Mutating a minibinder against a bacterial HepT-like domain-containing protein

Target sequence: MIMIPNGEKEVYRYLRQAIHDEMSFLEGLCKEIEPVIAKAERADQEDLVIYSRAAGSILHDFYTGIERIFQAISKHLDGGLPKGERWHIELLESMAESRRTRPQVISADLKEELKEYLGFRHLFRNIYGIELKWDKLKDLLLRLRESIWEEFRKTLEQFDDFLHEMLEKNEEKRLEGRAPDDRDSGSSGSI

Starting binder: SRAELRRQYRRQHEAVLERMRRKAREHAASPEDYRRMEQEAAESEEFYRRAEELVFGDDDDEER

Modelled complex:
């Protein structure tokens, strides 16, 4: 009987799992960065386009994965996704804001850094056939490897701690509801 | 060419910005709502400009 969680408990469990799964994928993407840079730096000029395409794919998929996390948070904790032609910018902006339902997901500084990655992905998706210049992509890859990934990983760990805390509060509330006034009709082996 | 792709990118975003600004002119519920909608267009314009600079910034600009 008491084991039936309310809808809020199911949401927190879902978000923790979704974040965990996407962070695992993103970690794998980030591990591709160093080999791509190393090979590009040793490549003949005519082969740089191959590594520029690999870098473009990594950068595109990186922001797409971050955005999937943000979408899950917005959908389940913020009452839905932003709408309109600016929704991807609004989604990113909202993750740097505290809400009644949740703390900030990212700092204002990290939000500003991620805007460059969103800008790249926007252009990458909208301009068919663009030749990507290695020097521009290398800078984005290096900043991602050197600082942004670790900063993102840490802030998502903090957000996961918030989700865990909310699960624990729901369990404490359930146990308090079973205090002396509880209608105990032989619940099996209590918690 | 990269110059043609840069102009294509600009045209695409100019169309988006015009739709936003037309919506503000035609459908704002109040002067305050109009100012908010114009601010959103300005923020989008800056976002598109920064993305263009990131990718095309050192290129020869044949059009403007």
């Amino acid at each position: 009987m008491i084991m039936i969680p309310n809808g809020e408990k199911e949401v927190y469990r879902y978000l923790r799992q979704a974040i965990h799964d996407e962070m695992s994928f993103l970690e794998g993407l980030c591990k591709e960065i160093e080999p791509v840079i190393a090979k590009a730096e040793r490549a003949d000029q005519e082969d740089l386009v191959i590594y520029s395409r690999a870098a473009g794919s990594i950068l595109h998929d990186f922001y797409t994965g971050i955005e999937r996390i943000f979408q899950a948070i917005s959908k389940h904790l913020d009452g839905g996704l932003p709408k309109g032609e600016r929704w991807h910018i609004e989604l990113l902006e909202s993750m740097a804001e505290s809400r009644r339902t949740r703390p900030q997901v990212i700092s204002a500084d990290l939000k500003e850094e991620l805007k460059e990655y969103l800008g790249f992905r926007h252009l990458f998706r909208n301009i068919y056939g663009i030749e990507l210049k290695w020097d521009k992509l290398k800078d984005l890859l290096l900043r991602l490897r050197e600082s942004i990934w670790e900063e993102f990983r840490k802030t998502l760990e903090q957000f996961d701690d918030f989700l865990h805390e909310m699960l624990e509060k729901n369990e404490e509330k359930r146990l308090e509801g079973r205090a002396p006034d509880d209608r105990d009709s032989g619940s099996s082996g209590s918690i | 060419s990269r110059a043609e792709l840069r102009r294509q990118y600009r045209r695409q975003h100019e169309a988006v910005l015009e739709r936003m600004r037309r919506k503000a002119r035609e459908h704002a519920a109040s002067p305050e709502d109009y100012r908010r909608m114009e601010q959103e267009a300005a923020e989008s314009e800056e976002f598109y400009r920064r993305a263009e600079e990131l990718v095309f910034g050192d290129d020869d600009d044949e059009e403007r």

All structures and binding changes here were computed by a model that predicts each variant's interface, and none were measured.

With F56Q, the binder was predicted to hold the target much more loosely than the starting design did. F56, on the binder's second helix, had packed against target L123 and I130, and with glutamine the model could not place the binder confidently. A polar amide is probably a poor partner for those greasy side chains.

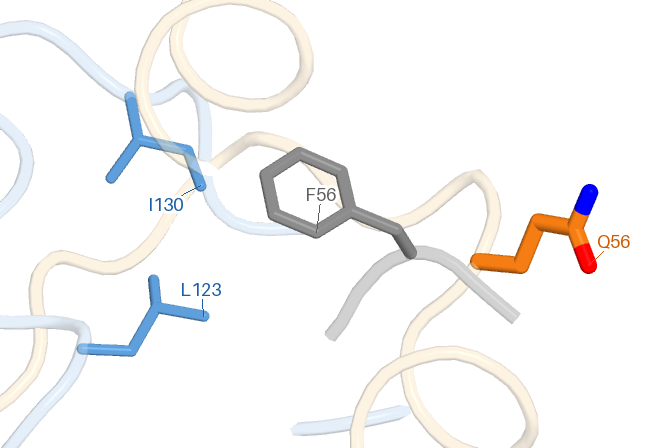
F56Q overlaid on the earlier pose near target L123 and I130, with the old side chain gray, the new one orange and target residues blue. Only one of the repeated predictions is pictured each time, with dashes for its possible hydrogen bonds; only those that persist from model to model count as bonds in the text.

The next variant, L54W, appeared in the model to impair binding. The second-helix leucine had rested on target F120, and tryptophan left the pose uncertain. Both are hydrophobic, so the larger ring may simply not have fitted.

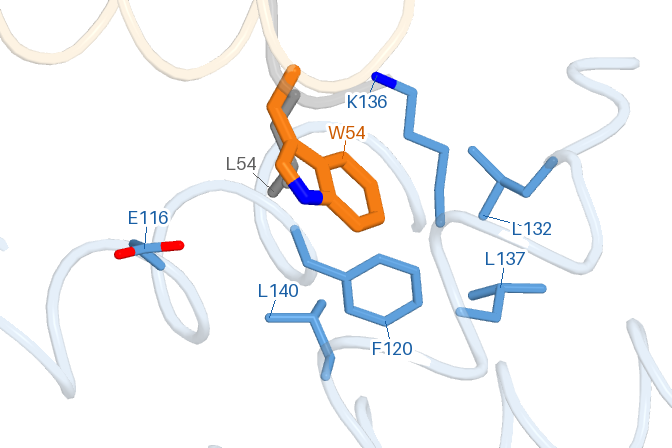
L54W near target F120, K136 and L140.

In the R50E+A51Q variant, predicted recognition of the target was far poorer, with no reliable pose. On the second helix, R50 had formed a salt bridge with target E112, and A51 had sat against target G119. Charge repulsion or crowding at that close approach could be responsible, but the pair did not separate them.

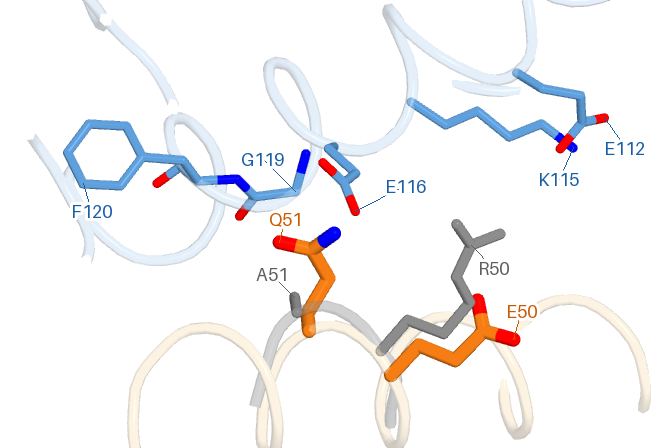
R50E+A51Q overlaid on the earlier pose near target E112 and G119.

Under E40L+S44I, predicted affinity went down. Both second-helix residues had hydrogen-bonded to target R86, E40 through a backbone contact, and the variant had no dependable placement. Hydrophobic side chains may suit the surroundings of this charged loop residue poorly.

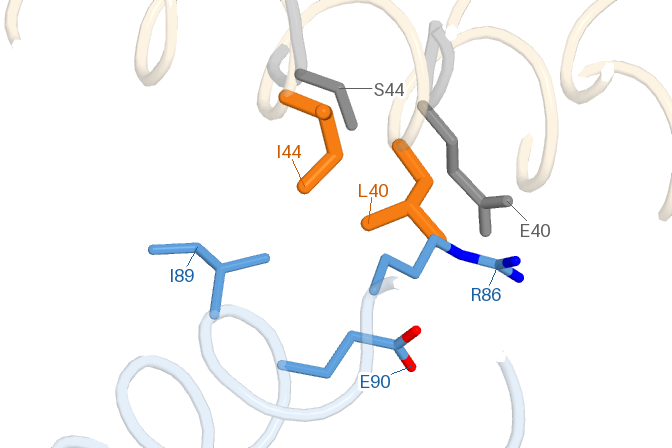
E40L+S44I near target R86, I89 and E90.

L5F+E40D left predicted binding about as it was. On the first helix, F5 kept the leucine's packing against target I127 and I130 and also reached G129. D40 kept the glutamate's contacts and added a salt bridge to target R86, but remained near the like-charged target E90. The additions brought no net benefit, so the starting sequence remained the best design so far.

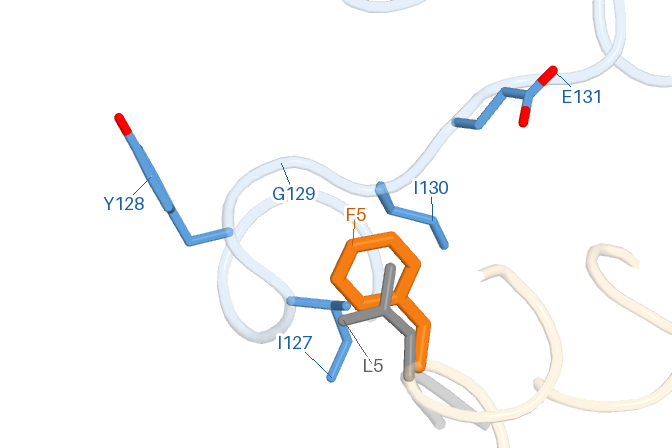
L5F near target I127, G129 and I130.

With Y9F, the modeled interaction was essentially undisturbed. Either ring packed from the first helix onto target H122, L123 and I127, suggesting that the hydroxyl contributed little in this background.

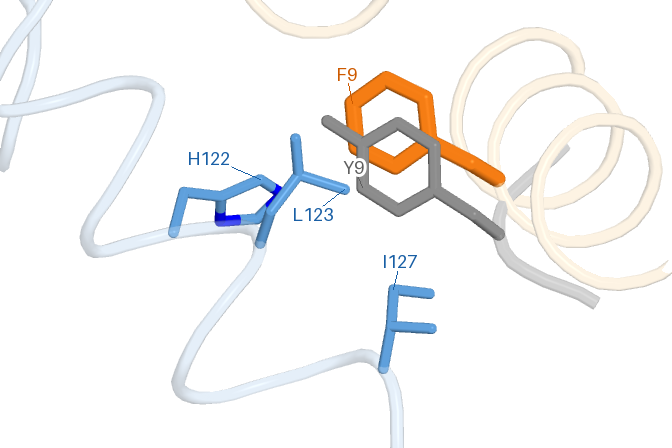
Y9F near target H122, L123 and I127.

As for H13L, it was predicted to bind much like the best design so far. The first-helix histidine had only grazed target H122, and leucine made no lasting contact, so there was apparently little to lose. Binder F56 picked up packing on target I127, without evident benefit.

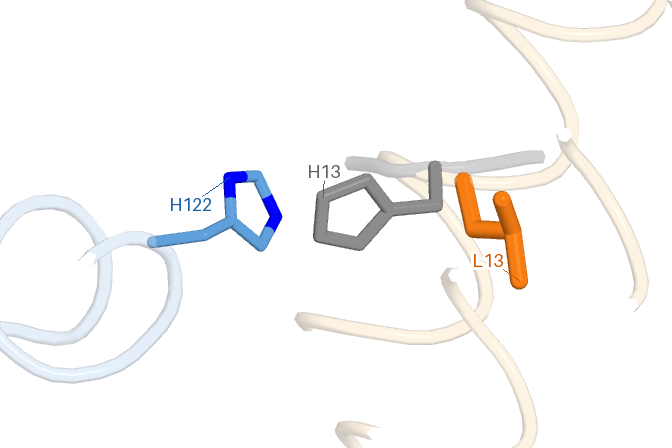
H13L near target H122.

Modeling F47R indicated severely impaired binding. From the second helix, F47 had nestled among target I89, L118, G119 and H122, and with arginine no convincing pose emerged. A long, charged side chain was probably hard to accommodate in that largely nonpolar patch.

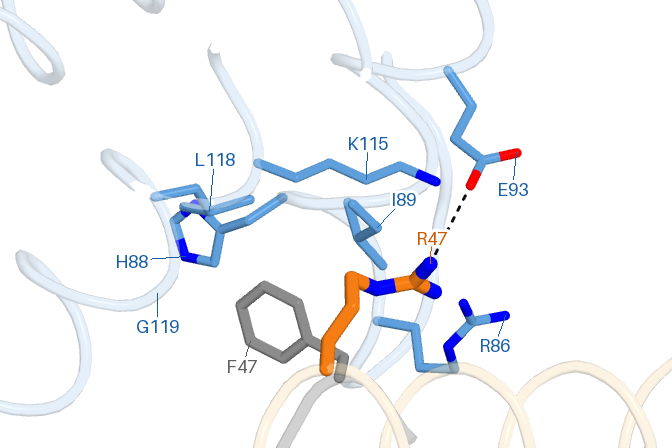
F47R near target I89, K115, L118 and G119.

In the V55L variant, computed recognition was far poorer than in the best design so far. The second-helix valine had packed on target L123, and leucine left the binder's position unresolved. The mutation preserves hydrophobicity, so the extra length or different branching may have spoiled a snug fit.

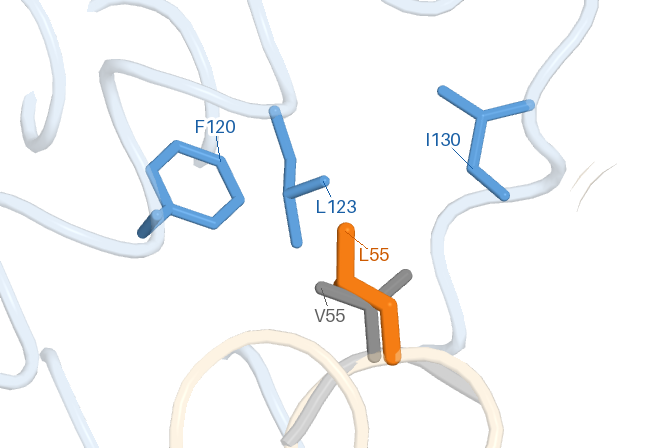
V55L near target F120, L123 and I130.

Under S44E+Y48S, predicted affinity fell sharply. S44 had hydrogen-bonded to target R86, while Y48, a helical turn along, had packed on target H122. The variant could not be placed with confidence. Losing the aromatic ring is a plausible cause, though the longer side chain at 44 could also have contributed.

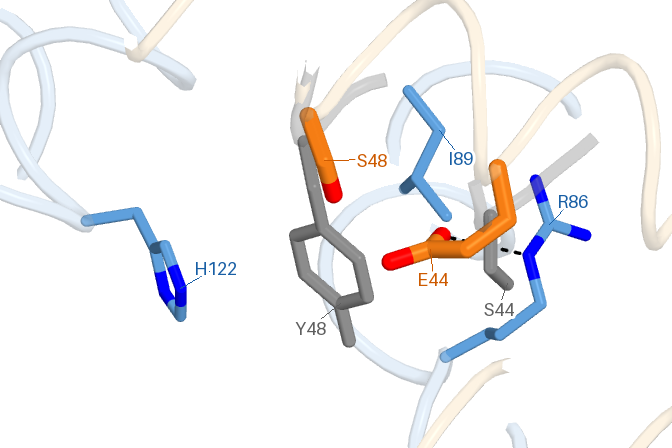
S44E+Y48S near target R86, I89 and H122.

H13N+K23E strengthened predicted binding greatly and was carried forward as the best design so far. The contacts did not explain this: on the first helix, N13 only brushed target H122, as the histidine had, and neither lysine nor glutamate at 23 touched the target consistently. An effect on the binder's own helices or overall charge is possible, and neither mutation can be credited alone.

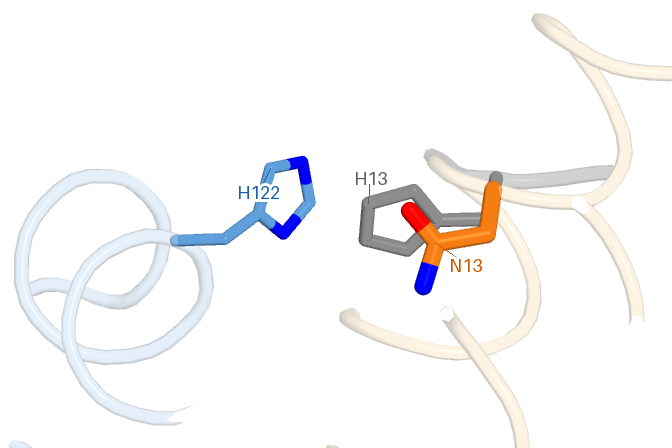
H13N near target H122.

With R50K added to that design, the predicted interaction was about the same. Lysine lost the arginine's salt bridge to target E112 and found no stable replacement. That bridge therefore seemed dispensable, at least with the positive charge retained.

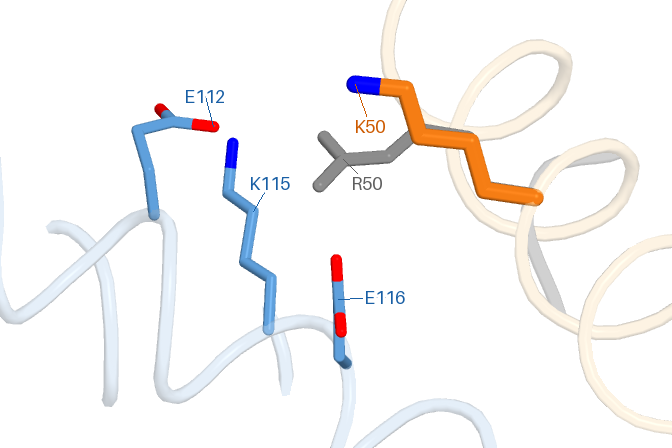
R50K near target E112, K115 and E116.

For E43M+L54E, the model predicted much looser binding and settled on no clear pose. On the second helix, E43 had formed a salt bridge with target R86, and L54 had packed on target F120 and L140. A carboxylate against those nonpolar residues was probably costly, although the bridge was removed at the same time.

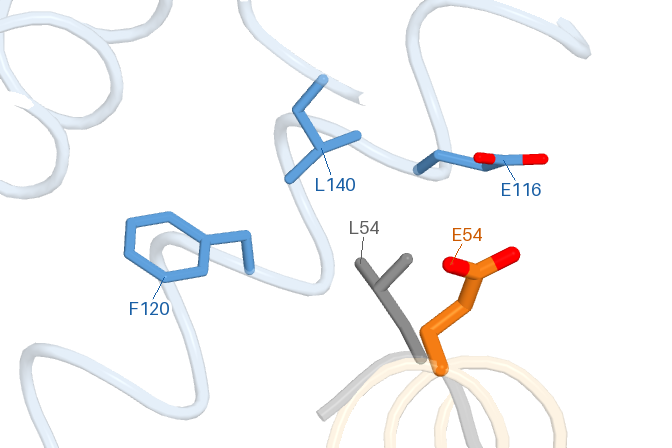
L54E overlaid on the earlier pose near target E116, F120 and L140.

Q8D+V16N, both on the first helix, appeared in the model to impair binding badly. D8 lost the glutamine's packing on target I127, and N16 only skimmed target E85, where valine had packed. Binder F56 gained contact with target I127, evidently without compensating. Both replacements also tend to be poor helix formers, which may have added to the loss.

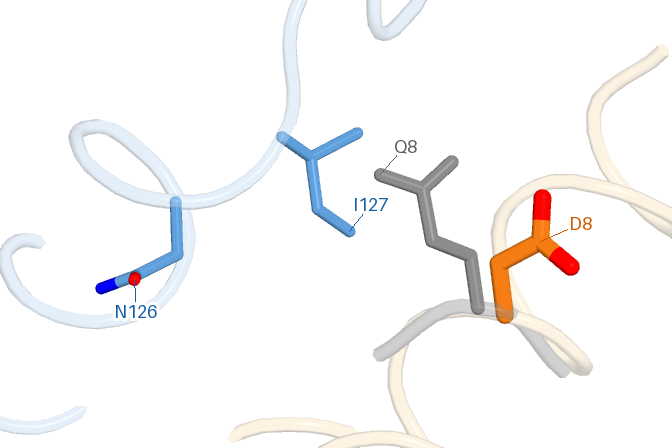
Q8D near target N126 and I127.

In the E40W+F47W variant, predicted recognition was far poorer, and the binder's placement was uncertain. E40 had lain against target R86, and F47 against target I89, L118, G119 and H122. Two bulky rings on the same face of the second helix may have crowded the target, though either could have been the main cause.

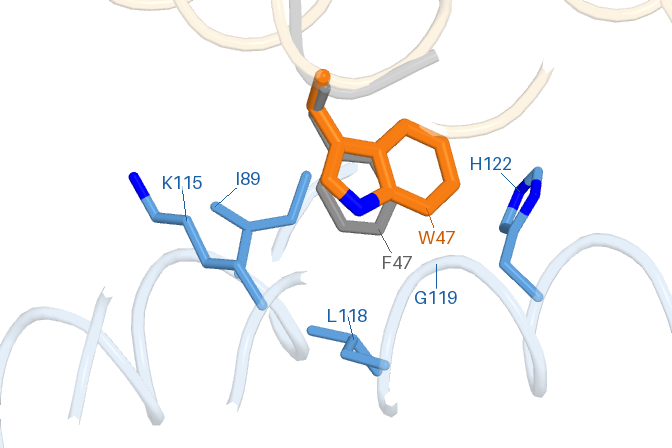
F47W overlaid on the earlier pose near target I89, L118, G119 and H122.

Under S44D, predicted affinity held roughly steady. Aspartate replaced the serine's hydrogen bond to target R86 with packing and a salt bridge, while binder E43 lost its own bridge to that arginine. One acidic partner seems to have been traded for another.

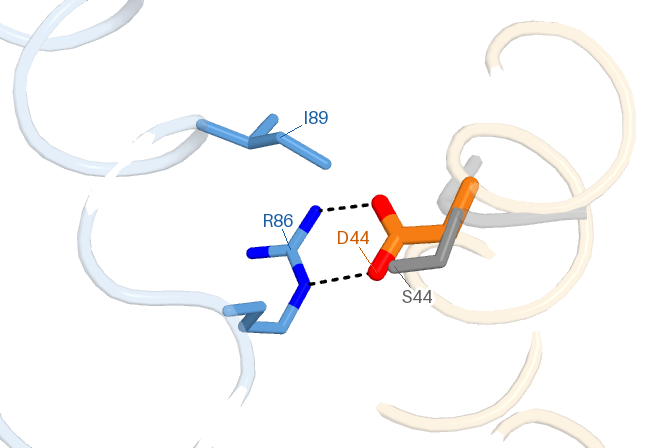
S44D near target R86 and I89.

F47P strengthened predicted binding and was carried forward as the best design so far. Proline gave up the phenylalanine's contacts and packed on target K115 instead. On the first helix, Y9 gained packing on target N126, N13 hydrogen-bonded to target R86, and V16 packed on that arginine too. Meanwhile, binder Q8 left target I127, and binder E40 stopped packing on R86 and moved away from the like-charged target E90. Proline usually disrupts helices, but here its small size or a local bend may have let the binder settle differently, which arginine and tryptophan presumably could not offer.

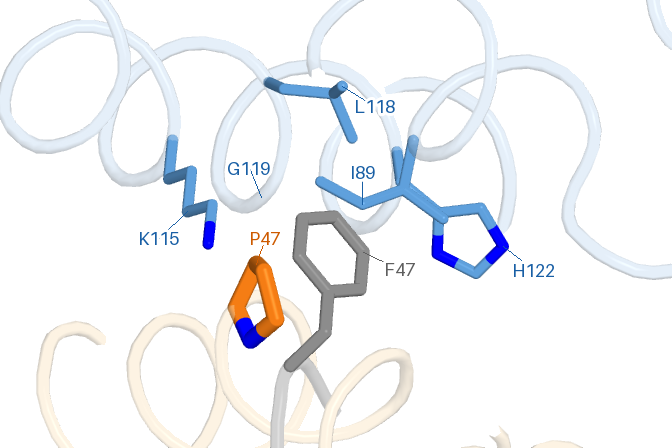
F47P near target I89, K115, L118, G119 and H122.

Due to R19L, the predicted interaction was severely undermined. The first-helix arginine had formed a salt bridge with target E85, which leucine hardly reached. Packing was also lost between binder V16 and target E85, Y48 and target L118, and V55 and target F120. The bridge may therefore have helped hold both helices in place.

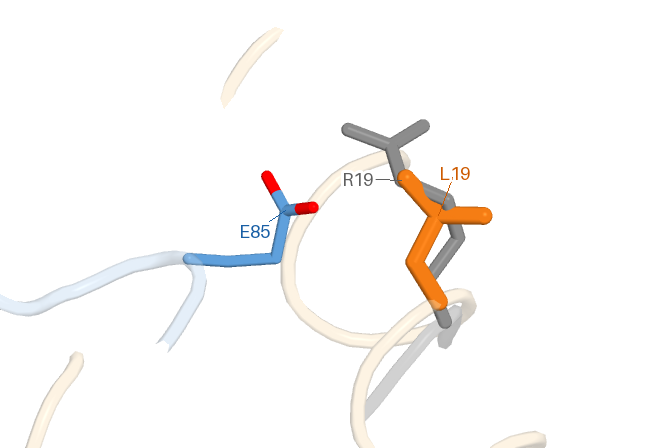
R19L near target E85.

The best design overall carried H13N+K23E+F47P. It had a confidently modeled interface and was predicted to bind far better than the starting design.

Final binder: SRAELRRQYRRQNEAVLERMRREAREHAASPEDYRRMEQEAAESEEPYRRAEELVFGDDDDEER

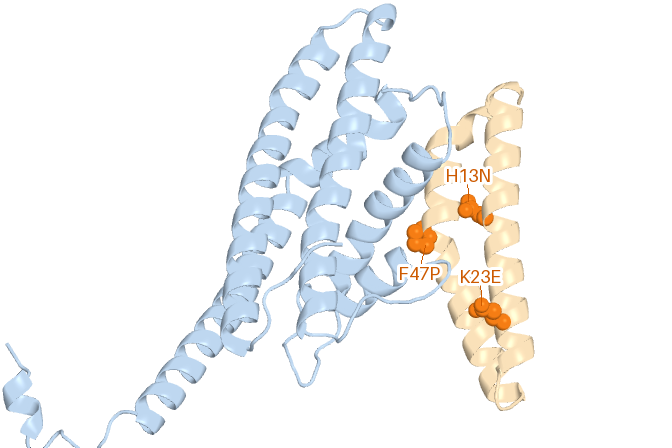
The final complex, with the target pale blue, the binder pale orange and the side chains that differ from the start as orange spheres.

Against this target, the predictions favor well-fitted hydrophobic side chains over target F120, L123, I127, I130 and L140. Binder L54, V55 and F56 supplied these, and the models disfavored enlarging 54 or 55 or putting glutamine at 56. The first helix was more forgiving, accepting leucine or phenylalanine at 5 and either tyrosine or phenylalanine at 9. A small A51 against target G119 and an aromatic Y48 against target H122 also look worth keeping, although both were changed only in pairs. At 47, the predictions favor compact proline over phenylalanine and argue against arginine and probably tryptophan.

At the target's E85 and R86 loop, the predictions favor arginine at binder 19 for the salt bridge, with V16 packing alongside and polar partners around R86. N13 and E23 are favored as a pair, while position 44 accepted serine or aspartate. Large hydrophobic replacements at 40 and 44 appeared only in variants predicted to bind more weakly. Salt bridges were not equally valuable: losing the one to target E85 came with a large predicted drop, whereas losing the one to target E112 through R50K made little difference.